# Fitting an antibody Fv to a DUF4087 domain

Our target is a DUF4087 domain-containing protein from Gammaproteobacteria: ALPAYSAQKVERRCGWFENPTPANVTLTDRDGTWEIATQGGYQANGDWPQLKPDQWIRTNRNYGYSCGCMTATADSDINRLDNLTKAVARPLAACRSDPALTEPEHPLASMSSAKSV

Our starting binder is this antibody Fv: VH: EVQLQESGPSLVKPSQTLSLTCSVTGDSITNYGWSWIRKFPGNKLEYMGYIDINGNTNYHPSLKSRISITRDTSKNQHYLQLSSVTTEDTATYYCANPSYFYWGEGTLVTVSA VL: DIVLTQSPATLSVTPGDSVSLSCRASQSVSVLLHWYQQKSHESPRLLIKYATNRLSGIPSRFSGSGSGTDFTLSINSVETEDFGMYFCQQSYSEPSTFGGGTKLEIK

Here is the predicted structure of the unmutated complex.
Amino acid sequence: ALPAYSAQKVERRCGWFENPTPANVTLTDRDGTWEIATQGGYQANGDWPQLKPDQWIRTNRNYGYSCGCMTATADSDINRLDNLTKAVARPLAACRSDPALTEPEHPLASMSSAKSV
Amino acid sequence: EVQLQESGPSLVKPSQTLSLTCSVTGDSITNYGWSWIRKFPGNKLEYMGYIDINGNTNYHPSLKSRISITRDTSKNQHYLQLSSVTTEDTATYYCANPSYFYWGEGTLVTVSA
Amino acid sequence: DIVLTQSPATLSVTPGDSVSLSCRASQSVSVLLHWYQQKSHESPRLLIKYATNRLSGIPSRFSGSGSGTDFTLSINSVETEDFGMYFCQQSYSEPSTFGGGTKLEIK
Repeated sequence: ALPAYSAQKVERRCGWFENPTPANVTLTDRDGTWEIATQGGYQANGDWPQLKPDQWIRTNRNYGYSCGCMTATADSDINRLDNLTKAVARPLAACRSDPALTEPEHPLASMSSAKSV
Repeated sequence: EVQLQESGPSLVKPSQTLSLTCSVTGDSITNYGWSWIRKFPGNKLEYMGYIDINGNTNYHPSLKSRISITRDTSKNQHYLQLSSVTTEDTATYYCANPSYFYWGEGTLVTVSA
Repeated sequence: DIVLTQSPATLSVTPGDSVSLSCRASQSVSVLLHWYQQKSHESPRLLIKYATNRLSGIPSRFSGSGSGTDFTLSINSVETEDFGMYFCQQSYSEPSTFGGGTKLEIK
């Protein structure tokens, strides 16, 4: 019996979708940072969000981060996502206005509004 | 449950090739990438390189001329070869899959005349 | 290569003390910074993934913080089983690299 992985469930998760370098991909939501892909290692199956120019921040050539939601099989024992579907980008403001989230650090990121409130 | 075990000679002479095997049980090695890490005397860790799910390799630049990582899916094993060793290659060698957080027990290899 | 500088090299503490271990990267690694514990005669054990994610089974006294270049592993109320080596690792850019380690030892 393999009870740890049999407890995986399909969930809708929203947060900062980050791809800072080739094959390194995460989603950070209020529950933490979830592995989607690691160089030389894990790579989730499924679909990536389609990004419009105003929906992402470039931090490294064609890599960067966006705000998004996706449906995925979540393994909370190792914080990993698989079987991504219905991945959609959201306006950056959707993540910036969420007090449970912290925008990834880079030169173009605005000051956190949590300091002001 | 995935388990990893390193095996190979514990003593290697300078200029020879160090050859180690990582035996994997509990899952197929084709489901993961695999890496080799070594720990020198004095607790310094070095990530040596990896072989990914598709069989493509990437090696630390300082080792690129001397290292080979390969696998045999029929035996569920992956291998490290490090040629032209010197006493500076004395270390404990680990196989690992860091994205799955599985590590072997490690095997000490001493390079000595 | 991205250099990770861990400080201090050694922390001598009494059980019950709280400590912070530093890892500084030579360039941004975003949140792709991981913390390992290695006790004598054991293999490394992953404690914290992606700077802040404590893995299942790791005691809650361990926590990680930081992003970019400055990262901290905190141990609240050190227990005797916590003594050993602590390493950070970046997976942001190839080759992956480790810090030089911090030894946590009994005072």

The site spans target strands carrying E18, T33, E35 and R80, and loops including P20–N24, T38–N45 and P104–P107. Binder residues are marked VH or VL, and numbering runs sequentially along each chain. All structures and outcomes here are computed predictions, with nothing measured. The starting Fv has no reliably predicted position on the target.

## VL E94L

Should we expect VL E94L, in CDR-L3, to boost binding? No, a decline is predicted. Leucine removes a negative charge, but neither version docks convincingly, so contacts cannot explain the loss. We keep the starting design.

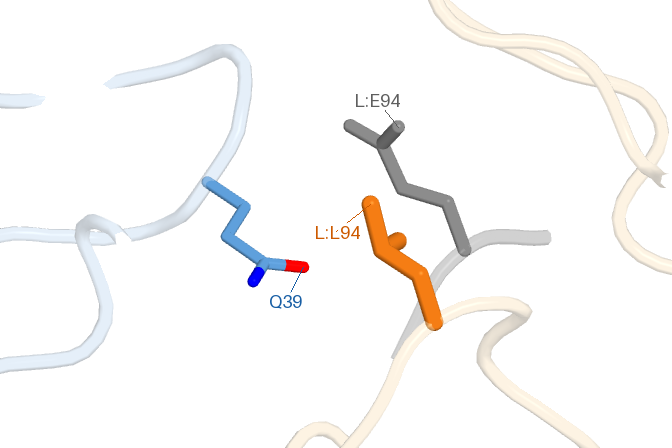
VL E94L is shown with target Q39, the old side chain in gray, the new in orange and the target in blue. Each close-up shows one of several predicted models, with close polar atoms joined by dashes; the text goes by what most predictions agree on, which may be fewer bonds.

## VL S93A

How does VL S93A, next door, compare with the starting design? Predicted binding is about the same. Removing the hydroxyl leaves the Fv's placement unresolved, and serine stays.

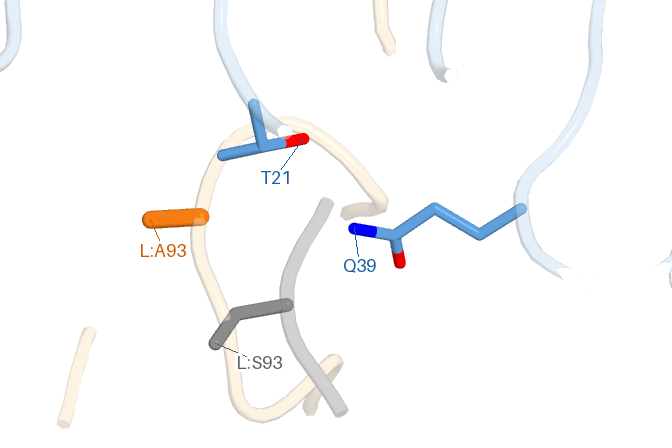
VL S93A is shown with target T21 and Q39.

## VL S30T

If you tried VL S30T in CDR-L1, what would you anticipate? The prediction is an improvement. The Fv now takes a defined position, with threonine brushing target E18, P20 and E105. Its extra methyl group may help it settle, though such light contacts hardly explain the gain. This becomes the best design so far.

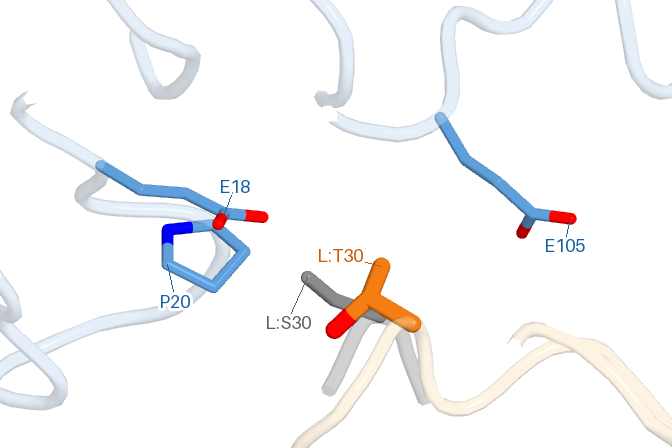
VL S30T is shown with target E18, P20 and E105.

## VH Y100N

How does VH Y100N, in CDR-H3, affect recognition of the target? Recognition is predicted to suffer. The tyrosine has no consistent target contact here, yet with asparagine the docking becomes uncertain. Perhaps the ring supports the loop's shape, but the contacts do not say. We keep tyrosine.

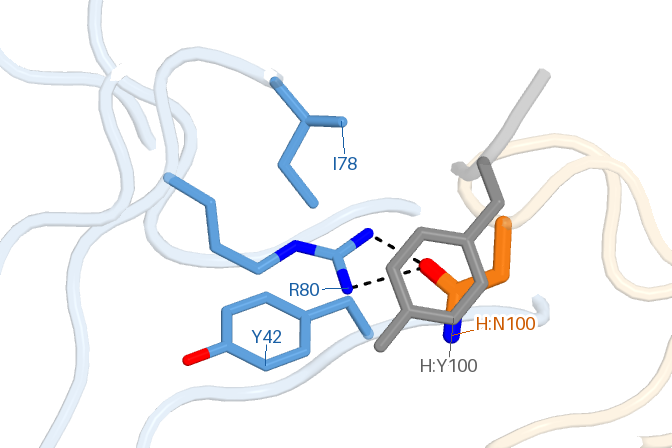
VH Y100N is shown with target Y42, I78 and R80.

## VL L32E

Should we expect VL L32E, in CDR-L1, to strengthen binding? No, expect a steep decline. Leucine rests against target N24, whereas the glutamate variant has no dependable placement. A likely reason is the cost of stripping water from a charged group where a nonpolar one used to fit. Leucine stays.

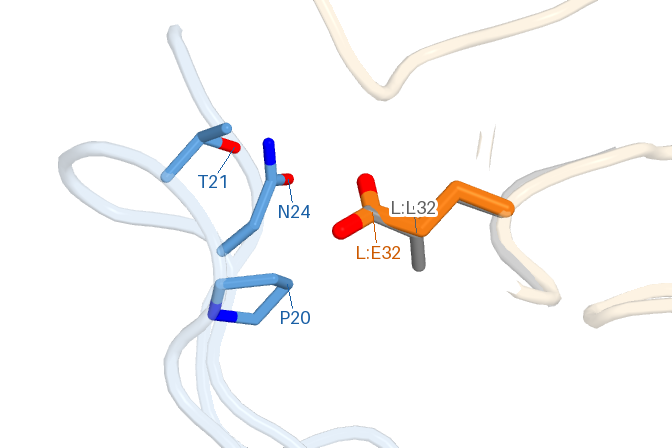
VL L32E, laid onto the earlier design's pose, is shown with target P20, T21 and N24.

## VH Y100L with VL Y50F, S91Q and Y92F

How does VH Y100L with VL Y50F, S91Q and Y92F compare with the best design so far? Predicted binding is severely impaired. Beforehand, VL Y50 in CDR-L2 lies against target T26, T33 and E35. In CDR-L3, the VL S91 backbone hydrogen-bonds to target N24, while VL Y92 covers target P20 and T21 and bonds to the latter through its backbone. VH Y100 has no regular partner.

Afterward, no convincing complex forms. Lost hydroxyls, a lost ring or the bulkier glutamine could each contribute, and we cannot separate them. None carries forward.

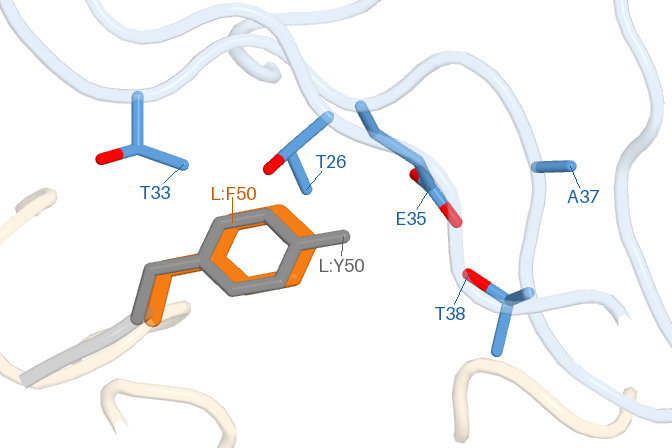
VL Y50F is shown with target T26, T33, E35, A37 and T38.

## VH P98Y with VL S28K, T30N and N53E

What would you anticipate from VH P98Y together with VL S28K, T30N and N53E? A large decline is predicted. Before the change, VH P98 in CDR-H3 grazes target Q39 and G40, and VL T30 makes its light contacts. VL S28 in CDR-L1 hydrogen-bonds to target E105, and VL N53 in CDR-L2 to the backbone of target T33.

The variant cannot be placed reliably. Replacing two hydrogen-bonding residues and a loop-stiffening proline may disturb too much, but no single mutation can be blamed. We discard the set.

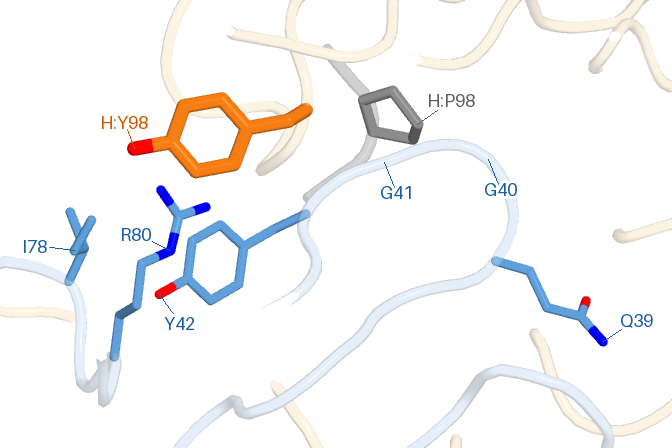
VH P98Y, laid onto the earlier design's pose, is shown with target Q39–Y42, I78 and R80.

## VH I53K with VL T30S, Y92F and P95I

What happens to recognition with VH I53K plus VL T30S, Y92F and P95I? It is predicted to improve. VH K53 in CDR-H2 just reaches target Q43 and N45, and VL I95 in CDR-L3 skims target Q39, where neither predecessor holds a contact. The restored VL S30 hydrogen-bonds to target E18. VL F92 preserves the packing on target P20 and T21 and the backbone bond, suggesting that the tyrosine hydroxyl is dispensable.

Elsewhere, VL S67 replaces VL S28 as the hydrogen-bond partner of target E105, and VH D52 leaves target G40. Credit belongs to the whole set, which becomes the best design so far.

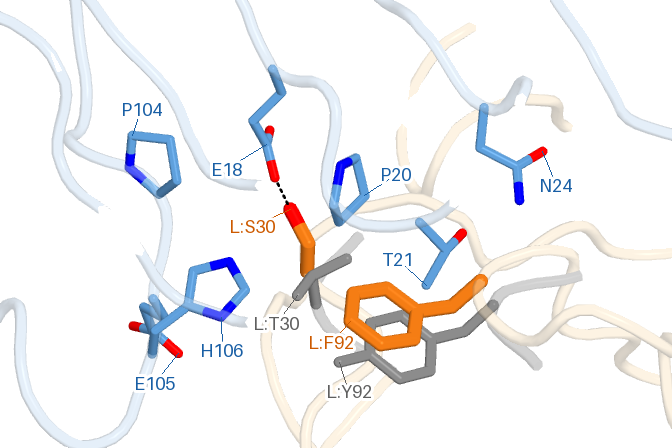
VL Y92F and T30S are shown with target E18, P20, T21, N24 and P104–H106.

## VL K49G

Should we expect a boost from the framework mutation VL K49G? No, predicted binding falls sharply. Lysine lies against target E35, forms a salt bridge with it and hydrogen-bonds to the backbone of target I78. Glycine offers none of this, and the docking becomes unreliable. Those interactions apparently outweigh any repulsion from nearby target R80. Lysine stays.

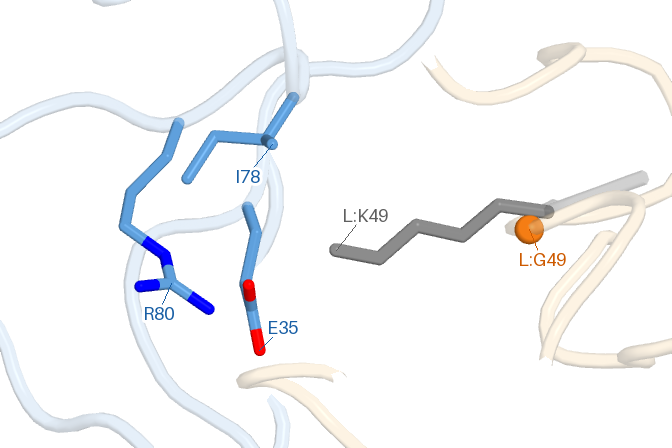
VL K49G is shown with target E35, I78 and R80.

## VH S99N

Where does VH S99N, in CDR-H3, stand against the best design so far? Binding is expected to be impaired. Serine fits against target T38 and hydrogen-bonds to the backbone of target Y42. Asparagine instead meets target G41 and bonds through its own backbone to target R80. The larger side chain may fit this loop less snugly, and we retain serine.

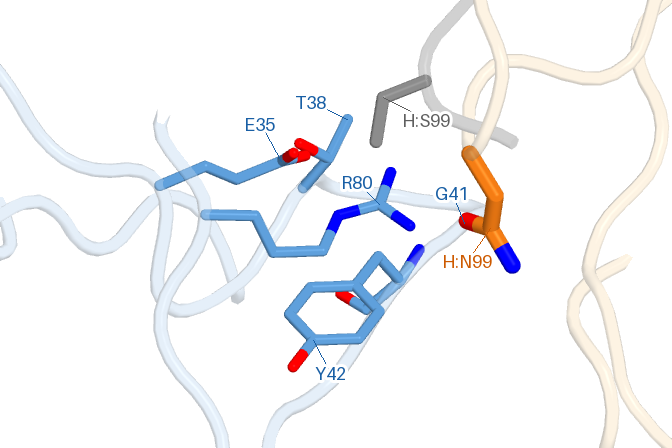
VH S99N is shown with target E35, T38, G41, Y42 and R80.

## VL S30E

Suppose you tried VL S30E: what would you anticipate? The prediction is a decline. A hydrogen bond to target E18 gives way to two negative charges close together, which probably repel. VL S67 also loses its bond to target E105, and VL E94 its packing on target Q39. We keep serine.

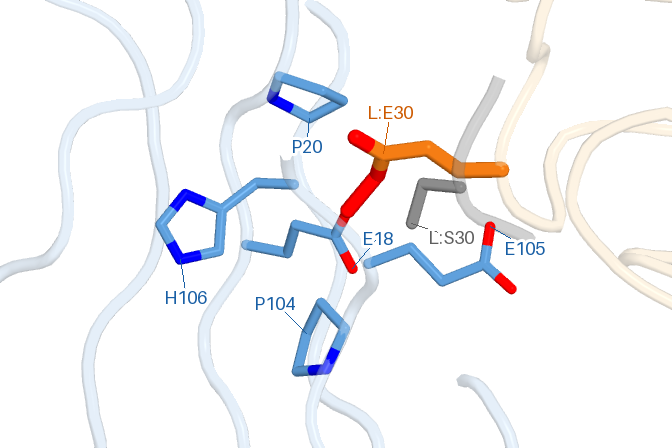
VL S30E is shown with target E18, P20 and P104–H106.

## VL F92W

What does VL F92W do to recognition? The prediction looks essentially the same. Tryptophan keeps the contacts with target P20 and T21 and also reaches target N60, while the bond from VL S67 to target E105 disappears. There seems to be room for a larger ring, but no clear reward. Phenylalanine stays.

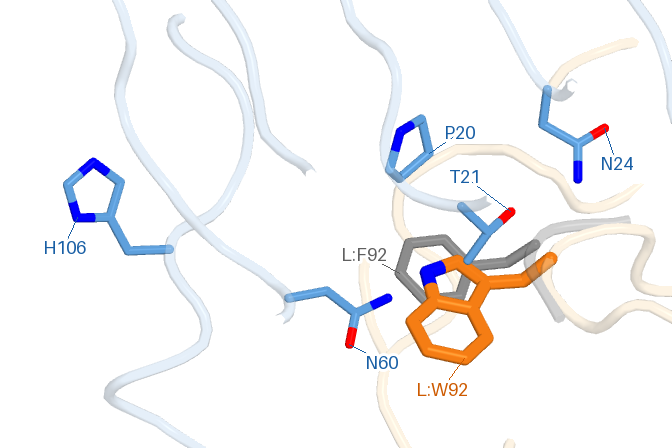
VL F92W is shown with target P20, T21, N24, N60 and H106.

## VH Y50N

Should VH Y50N, in CDR-H2, boost binding? No, expect little change. Tyrosine lies against target Q39 and G40, and asparagine against only the latter. Meanwhile VL E94 gains contact with target P22, and VL L32 loses target N24. These shifts may roughly cancel, and tyrosine remains.

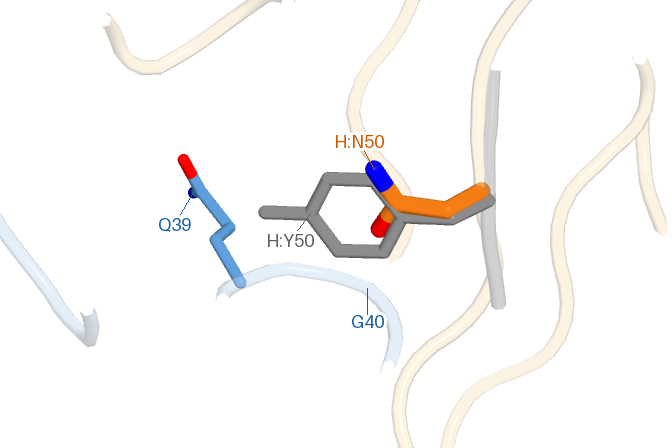
VH Y50N is shown with target Q39 and G40.

## VL K49I

How does VL K49I measure up to the best design so far? Predicted binding is far weaker. Isoleucine supplies nonpolar bulk but cannot form the salt bridge to target E35 or the hydrogen bond to target I78, and the Fv loses its defined position. Together with the glycine step, this suggests that lysine's long reach and charged tip matter. We keep it.

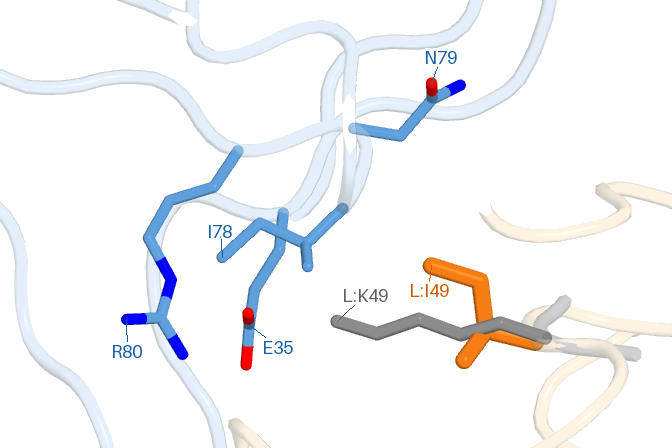
VL K49I is shown with target E35, I78, N79 and R80.

## VH F101N

If you tried VH F101N in CDR-H3, what would you anticipate? A large improvement is predicted. Phenylalanine leans on target I78, while asparagine holds no lasting target contact, so the local picture does not explain the gain.

Elsewhere, VH Y47 gains a hydrogen bond to the backbone of target Q39, and VH K53 now packs against target Q43 and bonds to target N45. VL L32, S56 and S67 lose contacts with target N24, D77 and E105, respectively. Removing the ring may let VH settle more closely against the target loop. We keep this mutation.

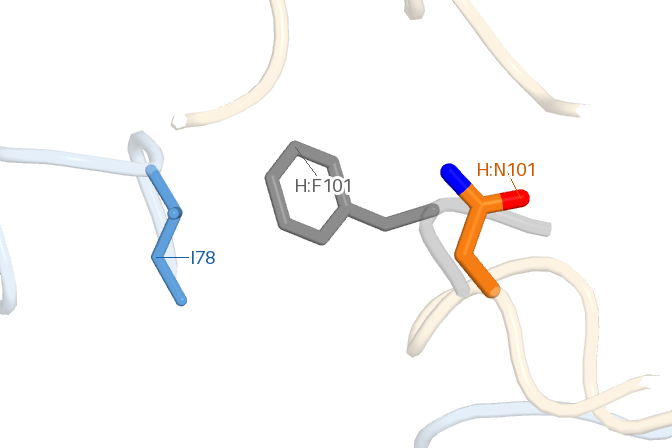
VH F101N is shown with target I78.

## What this target wants

The best design overall carries VH I53K and F101N with VL Y92F and P95I. It has a confidently modelled interface and is predicted to bind far better than the start: VH: EVQLQESGPSLVKPSQTLSLTCSVTGDSITNYGWSWIRKFPGNKLEYMGYIDKNGNTNYHPSLKSRISITRDTSKNQHYLQLSSVTTEDTATYYCANPSYNYWGEGTLVTVSA VL: DIVLTQSPATLSVTPGDSVSLSCRASQSVSVLLHWYQQKSHESPRLLIKYATNRLSGIPSRFSGSGSGTDFTLSINSVETEDFGMYFCQQSFSEISTFGGGTKLEIK

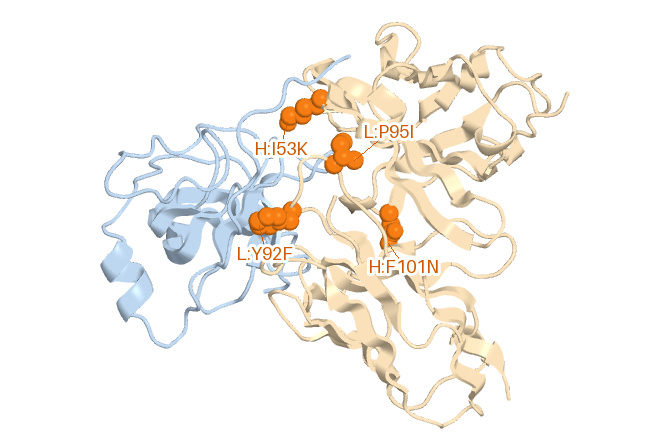
The final complex shows the target in pale blue, the binder in pale orange and side chains that differ from the start as orange spheres.

Along the target's Q39–N45 loop, the predictions favor hydrogen-bond partners, especially for its backbone. VH G33, S35, Y47, K53, N97 and S99 provide them, with small serine preferred over asparagine at VH 99. In this complex, the VH Y100 ring rests on target Y42 and R80, while VH 101 does better with polar asparagine than bulky phenylalanine.

In VL, they favor positive K49 opposite target E35, a small hydroxyl side chain at position 30 beside target E18, and nonpolar L32 and an aromatic residue at 92 against target P20. VL Y50 and N53 hold the strand around target T33, and the CDR-L3 backbone bonds to target T21, N24 and Q39.

The predictions argue against glutamate at VL 30 or 32, against losing the lysine at VL 49, and against assuming that an extra contact means a better fit.